# A nanobody against cysteine-rich DPF motif domain-containing protein 1-like isoform X1

The target, from Limulus polyphemus: MEQATGDENNDENCCRKFTCYMCGMTETFHYFGKRPPFLKSILFLEDVYLAKDPFSPAGEGIFLLLGGHCSLCKNIVCQAEECSIYFSKRFCLSCAKDNSLQFPPELRKAIKMSST

The starting nanobody, numbered sequentially along its chain: EVQLVESGGGVVQPGGSLRLSCAASGSLLSLHDVAWYRQAPGKQRELVALIYPGLATYSADSVKGRFTISRVNAKDTVYLQMNSLRPEDTALYYCYMRRLRRRGADDYWGQGTLVTVSS

Structure prediction before any mutation:
């Protein structure tokens, strides 16, 4: 039994926060893991952070993939192309640049185009 | 700038199949959430299928088992395979990409490709 004063709202300790190591983007996430219970046919190959998509048309209720952990440095990074790339696993852009020759040519171009 | 171009629409008999393609310029589809939406006359636009970067797919209940979204990273192309088509699948089909940024997200829509299912 838990009686919140007023509502169970806006308390920072109640919020599950996702903060990107690369850009500082902070959002509330609603699920972290590989097998969200609401999407039984989905197979995530690594743990991901999902949030309800506030921009879903007509209340579709789909989830936005916020990002995950860099497979090399383990920092939390968002899906923005200036912050990370995905190739079998997620890599922050910094680690991707340091290991660029291990990526296929099309991703190497994206790594270069996403940075200065 | 990012542009999405759909192709593969057409006229098909009930029970037939079509494969729609979505290609991008200015960004890699393989890095973003990509979806197919459709809009039939007099109806709201609805999500048909969604593919996450290299991970997983979702299909709406109305098309589950009949439509499959997929991705070929070497070609940077997302497909919608549509099987067992029915007249109610007639619609304009849109490729949609969400590009996450530091301050929210950009939405990109293609111009649409028409699918007509009729005898």
């Amino acid at each position: 039994m838990e009686q919140a004063t007023g509502d169970e709202n806006n308390d920072e300790n109640c919020c599950r926060k996702f903060t990107c190591y690369m850009c500082g983007m902070t959002e509330t996430f609603h699920y972290f893991g590989k097998r969200p219970p609401f999407l039984k046919s989905i197979l995530f190959l690594e743990d991901v952070y999902l949030a309800k998509d506030p921009f879903s048309p007509a209340g579709e209720g789909i989830f936005l993939l916020l990002g995950g952990h860099c497979s090399l440095c383990k920092n939390i990074v968002c899906q923005a192309e200036e912050c990370s790339i995905y190739f079998s696993k997620r890599f922050c852009l910094s680690c991707a640049k340091d290991n660029s020759l291990q990526f296929p040519p099309e991703l190497r171009k994206a790594i270069k185009m996403s940075s200065t | 700038e990012v542009q999405l171009v759909e192709s593969g629409g057409g006229v098909v008999q009930p029970g037939g199949s079509l494969r729609l393609s979505c290609a991008a310029s200015g960004s890699l589809l393989s890095l973003h959430d990509v979806a197919w939406y459709r809009q039939a006359p007099g109806k709201q636009r609805e999500l048909v299928a969604l593919i996450y970067p290299g991970l997983a797919t979702y299909s709406a209940d109305s098309v589950k088992g009949r439509f499959t979204i997929s991705r070929v990273n070497a070609k940077d192309t997302v497909y919608l395979q549509m099987n067992s088509l029915r007249p109610e699948d007639t619609a304009l089909y849109y490729c949609y990409m969400r590009r996450l940024r530091r301050r929210g997200a950009d939405d990109y829509w293609g111009q649409g490709t028409l699918v007509t299912v009729s005898s």

All structures here are computer models, and every effect on binding is predicted from them rather than measured.

## CDR contacts from Gln79 to Tyr86 and beyond

Following Ser27Asn/Gly54Asp, the target is predicted to be bound far worse than by the parent sequence, the best design so far. The nanobody's Ser27, in CDR1, only grazes the target's Glu81, and Gly54, in CDR2, grazes Tyr86. The candidate yields no reliable model of the complex. Replacing glycine adds bulk and restricts the backbone, which could matter here, but the two effects cannot be separated.

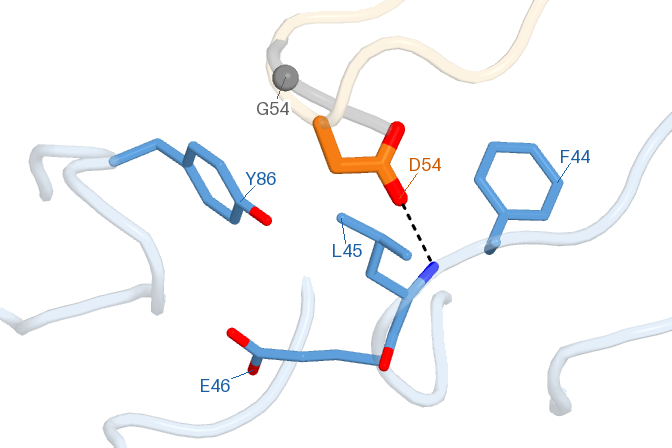
Gly54Asp near Phe44, Leu45, Glu46 and Tyr86, with the old side chain gray, the new one orange and target residues blue, as in all close-ups. In every panel, a dashed line is a polar contact in that particular model; a bond that most other predictions lack is treated as absent in the text.

Where Pro53Tyr/Arg99His is made, the predicted affinity falls steeply. Pro53 in CDR2 rests against the target's Gln79 and Tyr86, while Arg99 in CDR3 forms a salt bridge with Glu81. The candidate cannot be placed with confidence. Tyrosine is much larger than proline and histidine is mostly uncharged, so either crowding or a lost charge pair could be responsible.

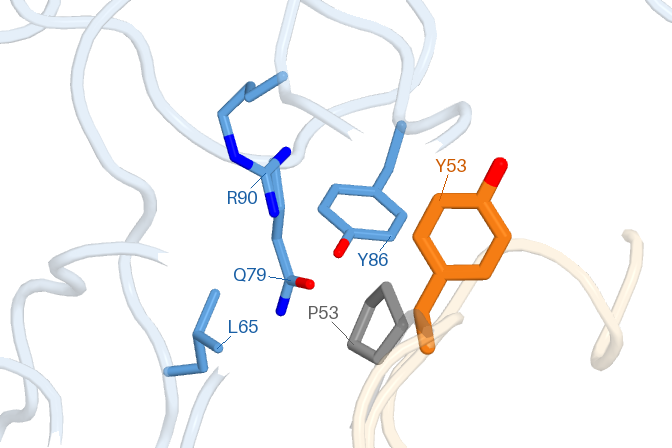
Pro53Tyr with the target's Leu65, Gln79, Tyr86 and Arg90.

With Leu100His/Arg102Tyr, modelled binding deteriorates versus the parent sequence. In CDR3, Leu100 lies against the target's Leu66 and Gln79, and Arg102 against Cys23. Two rigid rings may fit poorly where more flexible chains sat, though no dependable binding geometry emerges to confirm it.

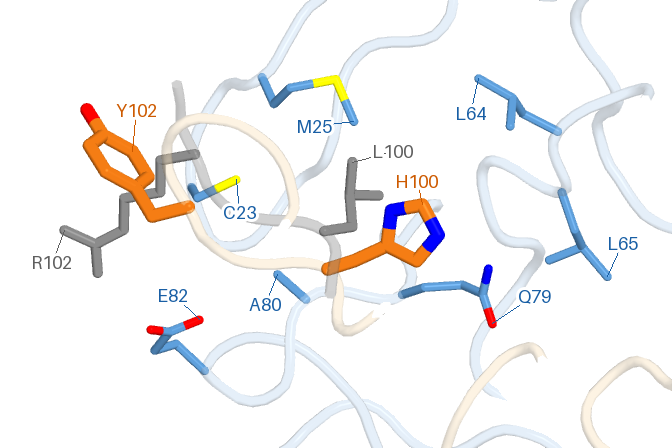
Leu100His/Arg102Tyr near the target's Cys23, Met25, Leu64, Leu65 and Gln79.

The Leu50Gly/Arg98Tyr variant is expected to be a much weaker binder than the parent sequence. Leu50 in CDR2 only brushes the target's Ile62 and Phe63, whereas Arg98 in CDR3 pairs with Asp53 and leans on Leu64. The mutations remove a hydrophobic side chain and exchange a charge for a broad ring. With the resulting arrangement uncertain, neither can be singled out.

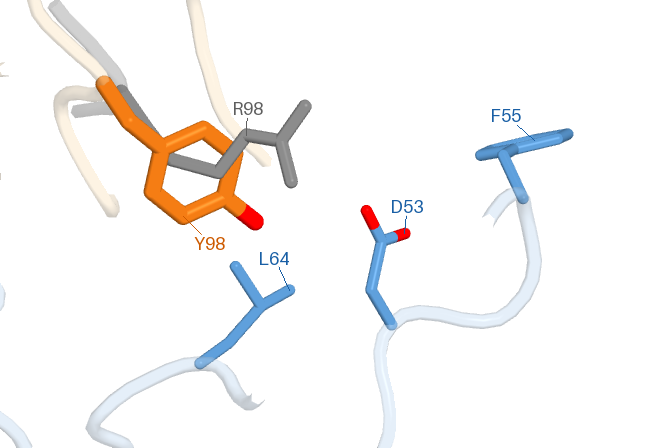
Arg98Tyr with the target's Asp53, Phe55 and Leu64.

After Gly54Asp/Tyr58Glu, the target is predicted to be held far less well. The CDR2 residue Tyr58 normally covers the target's Leu39, a hydrophobic partner ill suited to glutamate. Again no trustworthy complex appears. Both candidates containing Asp54 fare badly, which casts suspicion on it without isolating it.

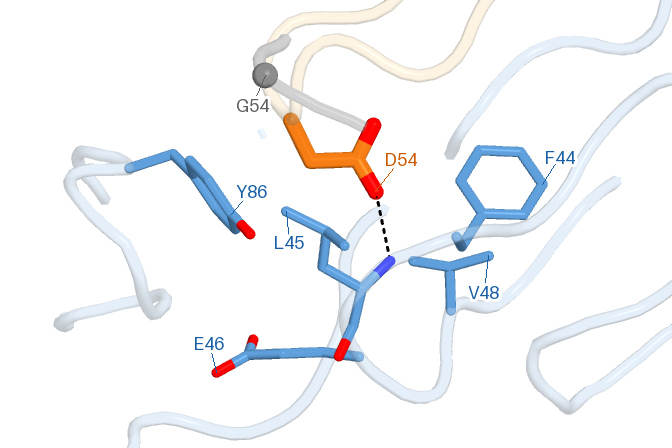
Gly54Asp near the target's Phe44, Leu45, Glu46, Val48 and Tyr86.

## CDR1 and the Ile85–Tyr86 strand

Where Leu31Gln is made, the predicted affinity climbs sharply. The nanobody's Leu31 offers only nonpolar contact with the target's Ile85. Gln31 instead lies against Tyr86 and hydrogen-bonds to its backbone, while Tyr52 in CDR2 gains contact with Ile42. An exposed backbone group on a strand needs a polar partner, and supplying one probably explains the gain. This candidate becomes the parent sequence.

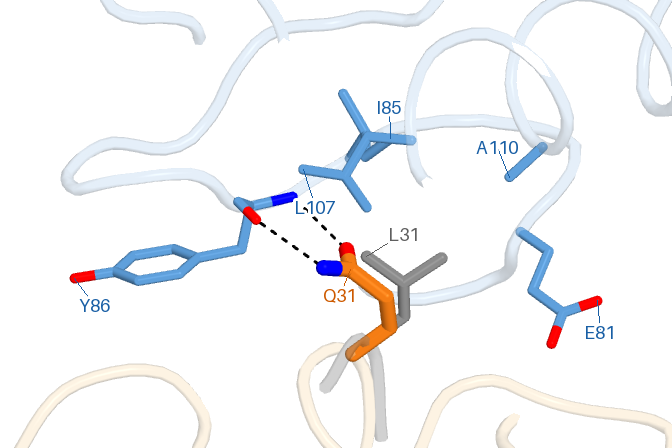
Leu31Gln with the target's Glu81, Ile85, Tyr86, Leu107 and Ala110.

## The Leu39–Leu45 loop and neighboring sites

With Ala56Tyr/Asp106Ser, computed binding deteriorates. Ala56 in CDR2 touches the target's Ile42 and Phe44; tyrosine keeps these contacts, extends to Leu43 and hydrogen-bonds to the Leu45 backbone. Position 106 in CDR3 has no lasting contact either way. The contacts look richer, so they do not explain the decline.

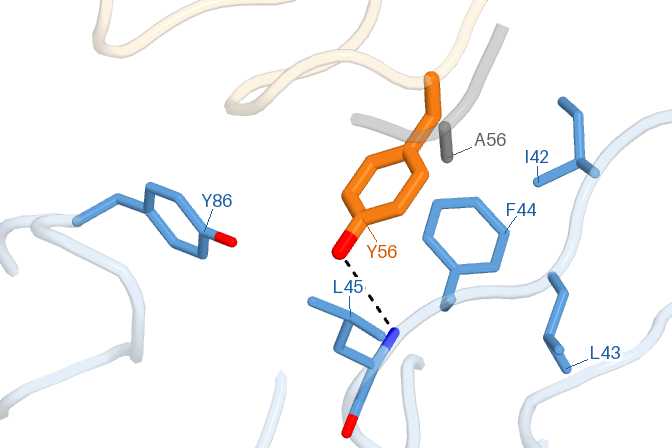
Ala56Tyr beside the target's Ile42, Leu43, Phe44, Leu45 and Tyr86.

The Ala56Tyr/Arg98Val variant is predicted to be a stronger binder than the parent sequence. Tyr56 again spans the target's Ile42 to Phe44 and bonds to the Leu45 backbone, now adding a hydrogen bond to Tyr86. Val98 gives up the Asp53 salt bridge but stays against Leu64, so that charge pair appears dispensable.

Nearby, the nanobody's Gln31 reaches Ile85, Tyr52 reaches Leu39 and the Thr57 backbone bonds to Ser41, although Pro53 leaves Gln79. Since Tyr56 did not bring a gain alongside Ser106, its value may depend on the accompanying mutation. Both Tyr56 and Val98 are carried forward.

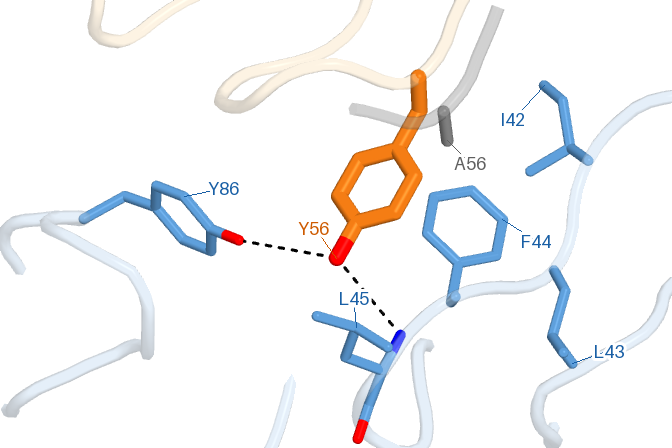
Ala56Tyr with the target's Ile42 to Leu45 segment and Tyr86.

Following Leu28Phe, the target is expected to be bound about as well as by the parent sequence. This CDR1 position hydrogen-bonds to the target's Glu81 through its backbone, which both residues can do. The ring adds contact with Ala110 on a helix, apparently too little to matter, and Leu28 stays.

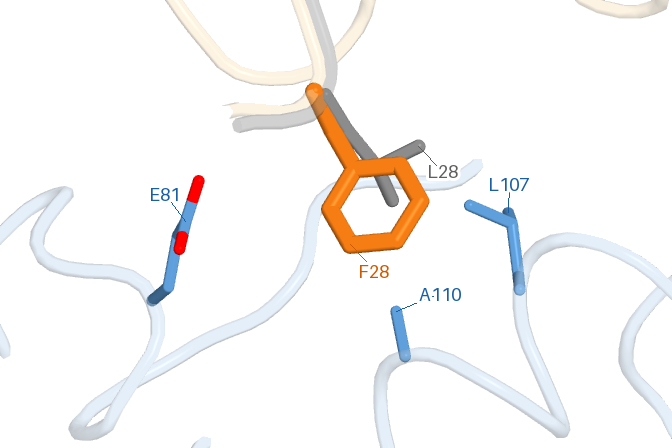
Leu28Phe near the target's Glu81, Leu107 and Ala110.

Where Tyr56Ala/Val98Leu is made, the predicted affinity slips. Ala56 touches only the target's Phe44 and makes none of tyrosine's hydrogen bonds, while Leu98 meets Leu64 as valine did. Pro53 gains Leu65, but Gln31 loses Ile85 and Tyr52 loses Leu39 and Ile42. The shrunken CDR2 surface is a likely cause, though Leu98 may contribute.

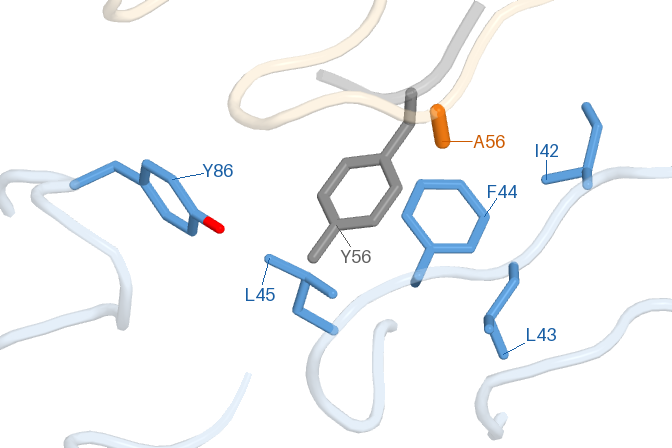
Tyr56Ala with the target's Ile42, Leu43, Phe44, Leu45 and Tyr86.

With Tyr56Leu alone, modelled binding deteriorates markedly. Leucine still meets the target's Ile42 and Phe44, but misses Leu43 and cannot hydrogen-bond to Leu45 or Tyr86. The nanobody's Tyr52 also loses Ile42, and Thr57 its bond to Ser41. This isolates position 56 and suggests that, in this parent sequence, tyrosine's reach and hydroxyl supply something hydrophobicity alone cannot.

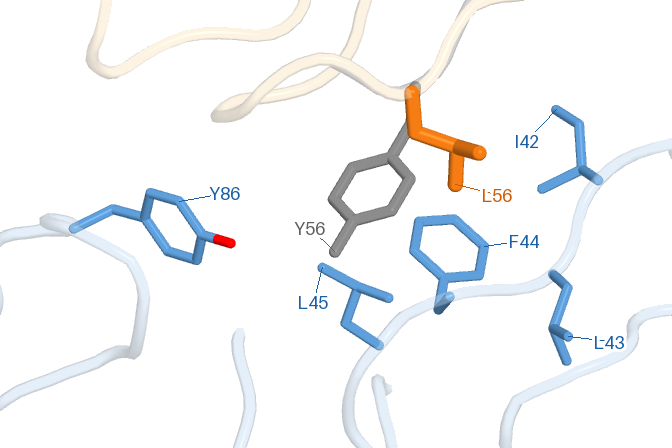
Tyr56Leu with the target's Ile42, Leu43, Phe44, Leu45 and Tyr86.

The Tyr52Ser variant is predicted to be a far weaker binder. Tyr52 nestles among the target's Leu39, Ile42, Phe44 and Leu65 and hydrogen-bonds to the Phe63 backbone. Serine keeps a hydroxyl, but is too short to fill that hydrophobic space, and no credible binding mode is found. Tyr52 looks like a central anchor.

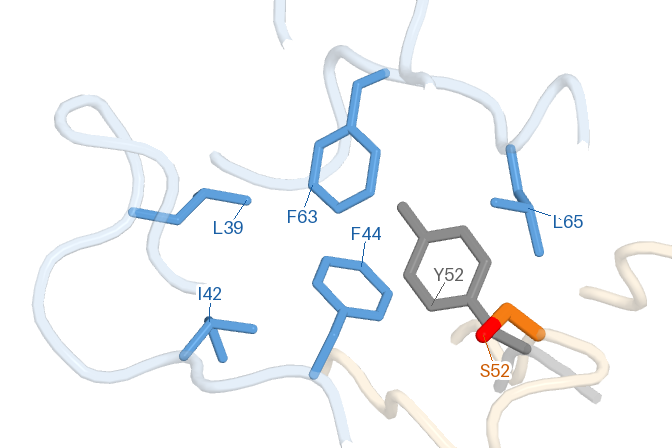
Tyr52Ser among the target's Leu39, Ile42, Phe44, Phe63 and Leu65.

Following Tyr56Val/Tyr58Thr, the target is expected to be bound much worse. Val56 retains only the target's Ile42 and Phe44, and Thr58 touches Ile42 in place of Leu39. Asp33 in CDR1 gains contact with Leu65, but Tyr52 loses Leu39 and the bond from Thr57 to Ser41 disappears. Short, branched side chains seem unable to cover this loop as the rings do.

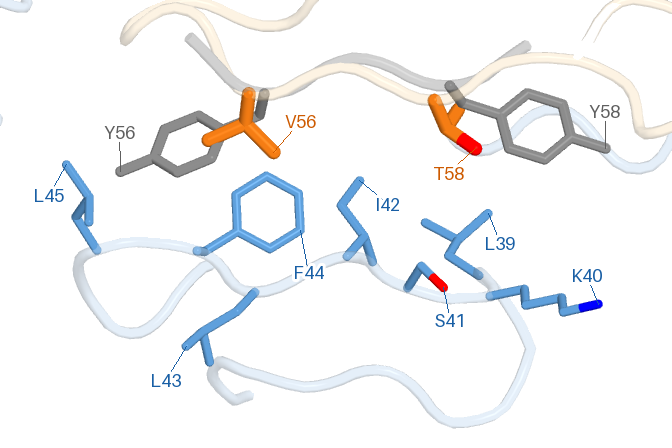
Tyr56Val/Tyr58Thr along the target's loop from Leu39 to Leu45.

## The Leu64–Leu66 strand and its surroundings

Where Leu100Gln/Gly104Val is made, the predicted affinity drops heavily. Gln100 trades leucine's contacts with the target's Leu66 and Gln79 for a hydrogen bond to the Leu65 backbone. Position 104 stays clear of the target, though valine could reshape CDR3. Gln31 also loses Ile85, and Thr57 loses Ser41. Unlike at position 31, a new backbone bond from glutamine comes with no net gain.

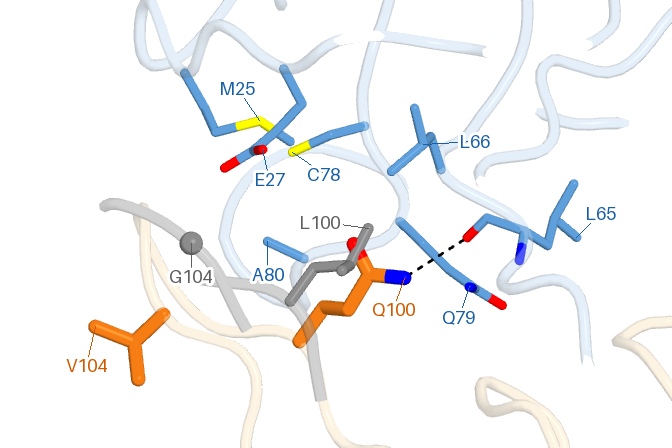
Leu100Gln/Gly104Val near the target's Met25, Leu65, Leu66 and Gln79.

With Arg102Lys/Asp106Ser, computed binding improves over the parent sequence. Lys102 keeps the positive charge but lies along the target's Gly24 and Met25 instead of Cys23, and Ser106 lightly brushes Phe55. The nanobody's Leu28 gains contact with Glu81, Asp33 with Leu65 and Leu100 with Leu64. CDR3 may simply settle better. Ser106 also appeared in a losing candidate, and neither mutation is tested alone, so the credit stays with the pair. Both join the parent sequence.

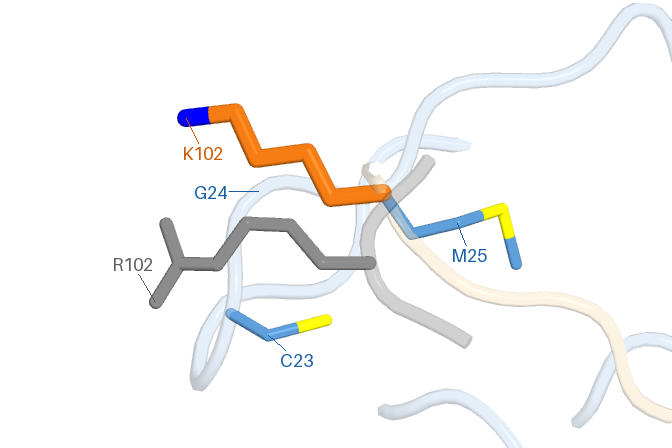
Arg102Lys beside the target's Cys23, Gly24 and Met25.

The Tyr52Arg/Asp107Glu variant is predicted to be a much weaker binder, and its position on the target is unresolved. Arginine would bring a charge into the hydrophobic site around the target's Phe44 and Leu65, while glutamate lengthens a CDR3 residue that rests on Phe55. Given the result with Tyr52Ser, losing the ring is the likelier cause.

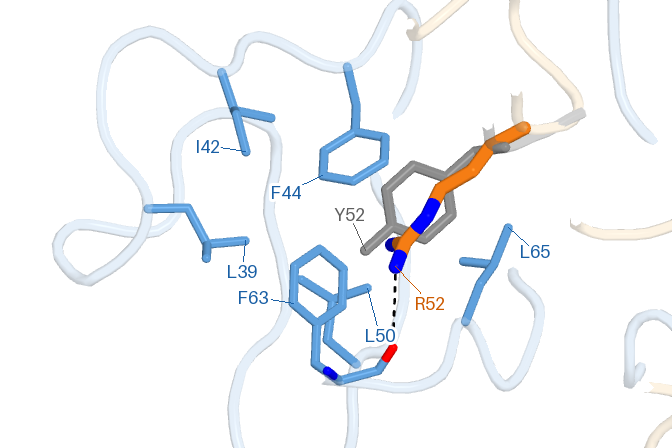
Tyr52Arg among the target's Leu39, Ile42, Phe44, Leu50, Phe63 and Leu65.

After Asp33Ala/Leu100Ser, the target is expected to be bound far worse. Asp33 hydrogen-bonds to the target's Gln79 and Leu65 backbone, whereas Ala33 merely skims Gln79. Ser100 gives up Leu64 and only just reaches Gln79 and Ala80. New contacts from the nanobody's Gln31, Pro53 and Arg101 come with losses at Leu28, Tyr52 and Tyr56. Trimming both side chains probably weakens the grip on the strand.

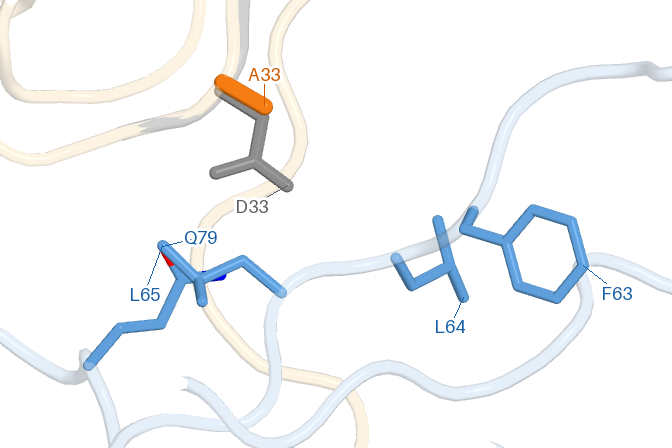
Asp33Ala with the target's Phe63, Leu64, Leu65 and Gln79.

Where Pro53Leu is made, the predicted affinity plunges. Leucine touches the target's Tyr86 just as proline does, and the only contact lost is between Asp33 and Leu65, which hardly explains so large a fall. Proline's compact, rigid ring may hold CDR2 in shape, an idea consistent with the earlier Tyr53 candidate.

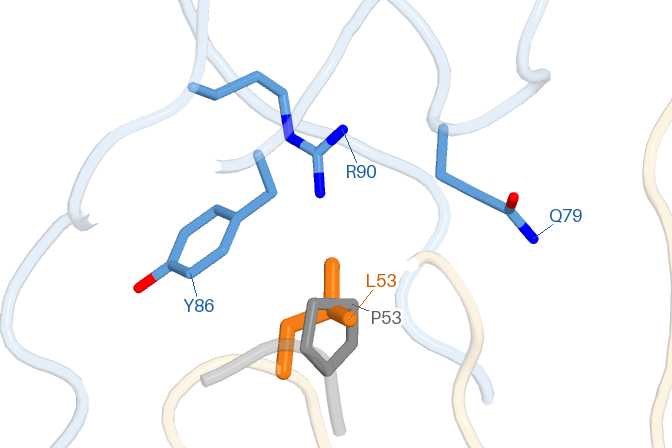
Pro53Leu with the target's Gln79, Tyr86 and Arg90.

With Val98Ile, modelled binding deteriorates severely. Both residues contact the target's Phe55 and Leu64. Tyr52 gains contact with Phe63 and Leu100 with Gln79, but Lys102 leaves Gly24 and Met25. The extra carbon may nudge CDR3 out of position, although the contacts only partly account for a loss this large.

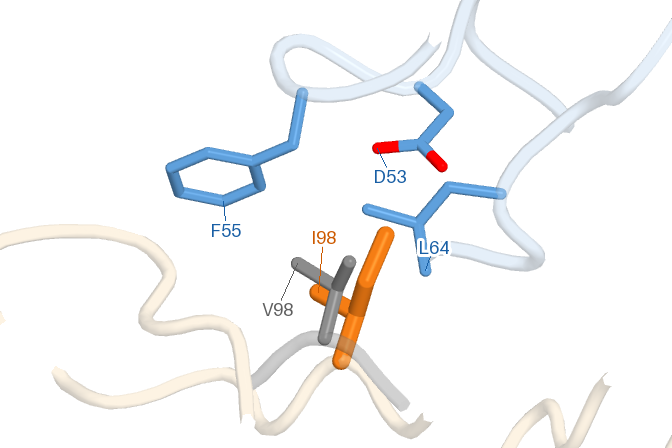
Val98Ile with the target's Asp53, Phe55 and Leu64.

## The interface as a whole

The best design carries Leu31Gln/Ala56Tyr/Arg98Val/Arg102Lys/Asp106Ser. It is predicted to bind far better than the starting nanobody, and its interface is modelled with confidence.

Its sequence is: EVQLVESGGGVVQPGGSLRLSCAASGSLLSQHDVAWYRQAPGKQRELVALIYPGLYTYSADSVKGRFTISRVNAKDTVYLQMNSLRPEDTALYYCYMVRLRKRGASDYWGQGTLVTVSS

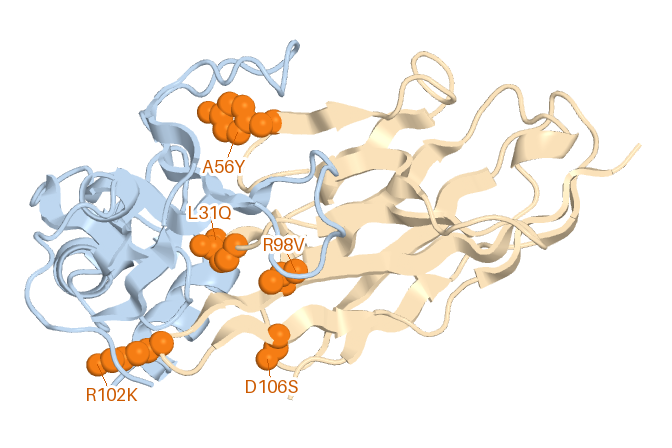
The final complex, with the target pale blue, the nanobody pale orange and side chains that differ from the start as orange spheres.

The predictions favor a binder that covers this target's hydrophobic surface while hydrogen-bonding to its exposed backbone. In CDR2, that means tyrosine at 52, among the target's Leu39, Ile42, Phe44 and Leu65, and tyrosine at 56, along Ile42 to Leu45. Proline is preferred at 53. Gly54 and Tyr58 are also worth keeping, though they were changed only in pairs.

In CDR1, the models favor glutamine at 31 for the target's Tyr86 backbone, the clearest single gain, and retain Asp33 for Leu65 and Gln79. Position 28 accepts leucine or phenylalanine. In CDR3, they favor compact valine at 98 against Phe55 and Leu64, leucine at 100, and lysine at 102 along Gly24 and Met25, together with Ser106. Much of this CDR3 evidence comes from paired mutations.

The changes to avoid, on these predictions, are smaller or charged replacements for the CDR2 tyrosines, extra bulk at 53 or in place of Val98, and probably polar residues at 100 or aspartate at 54.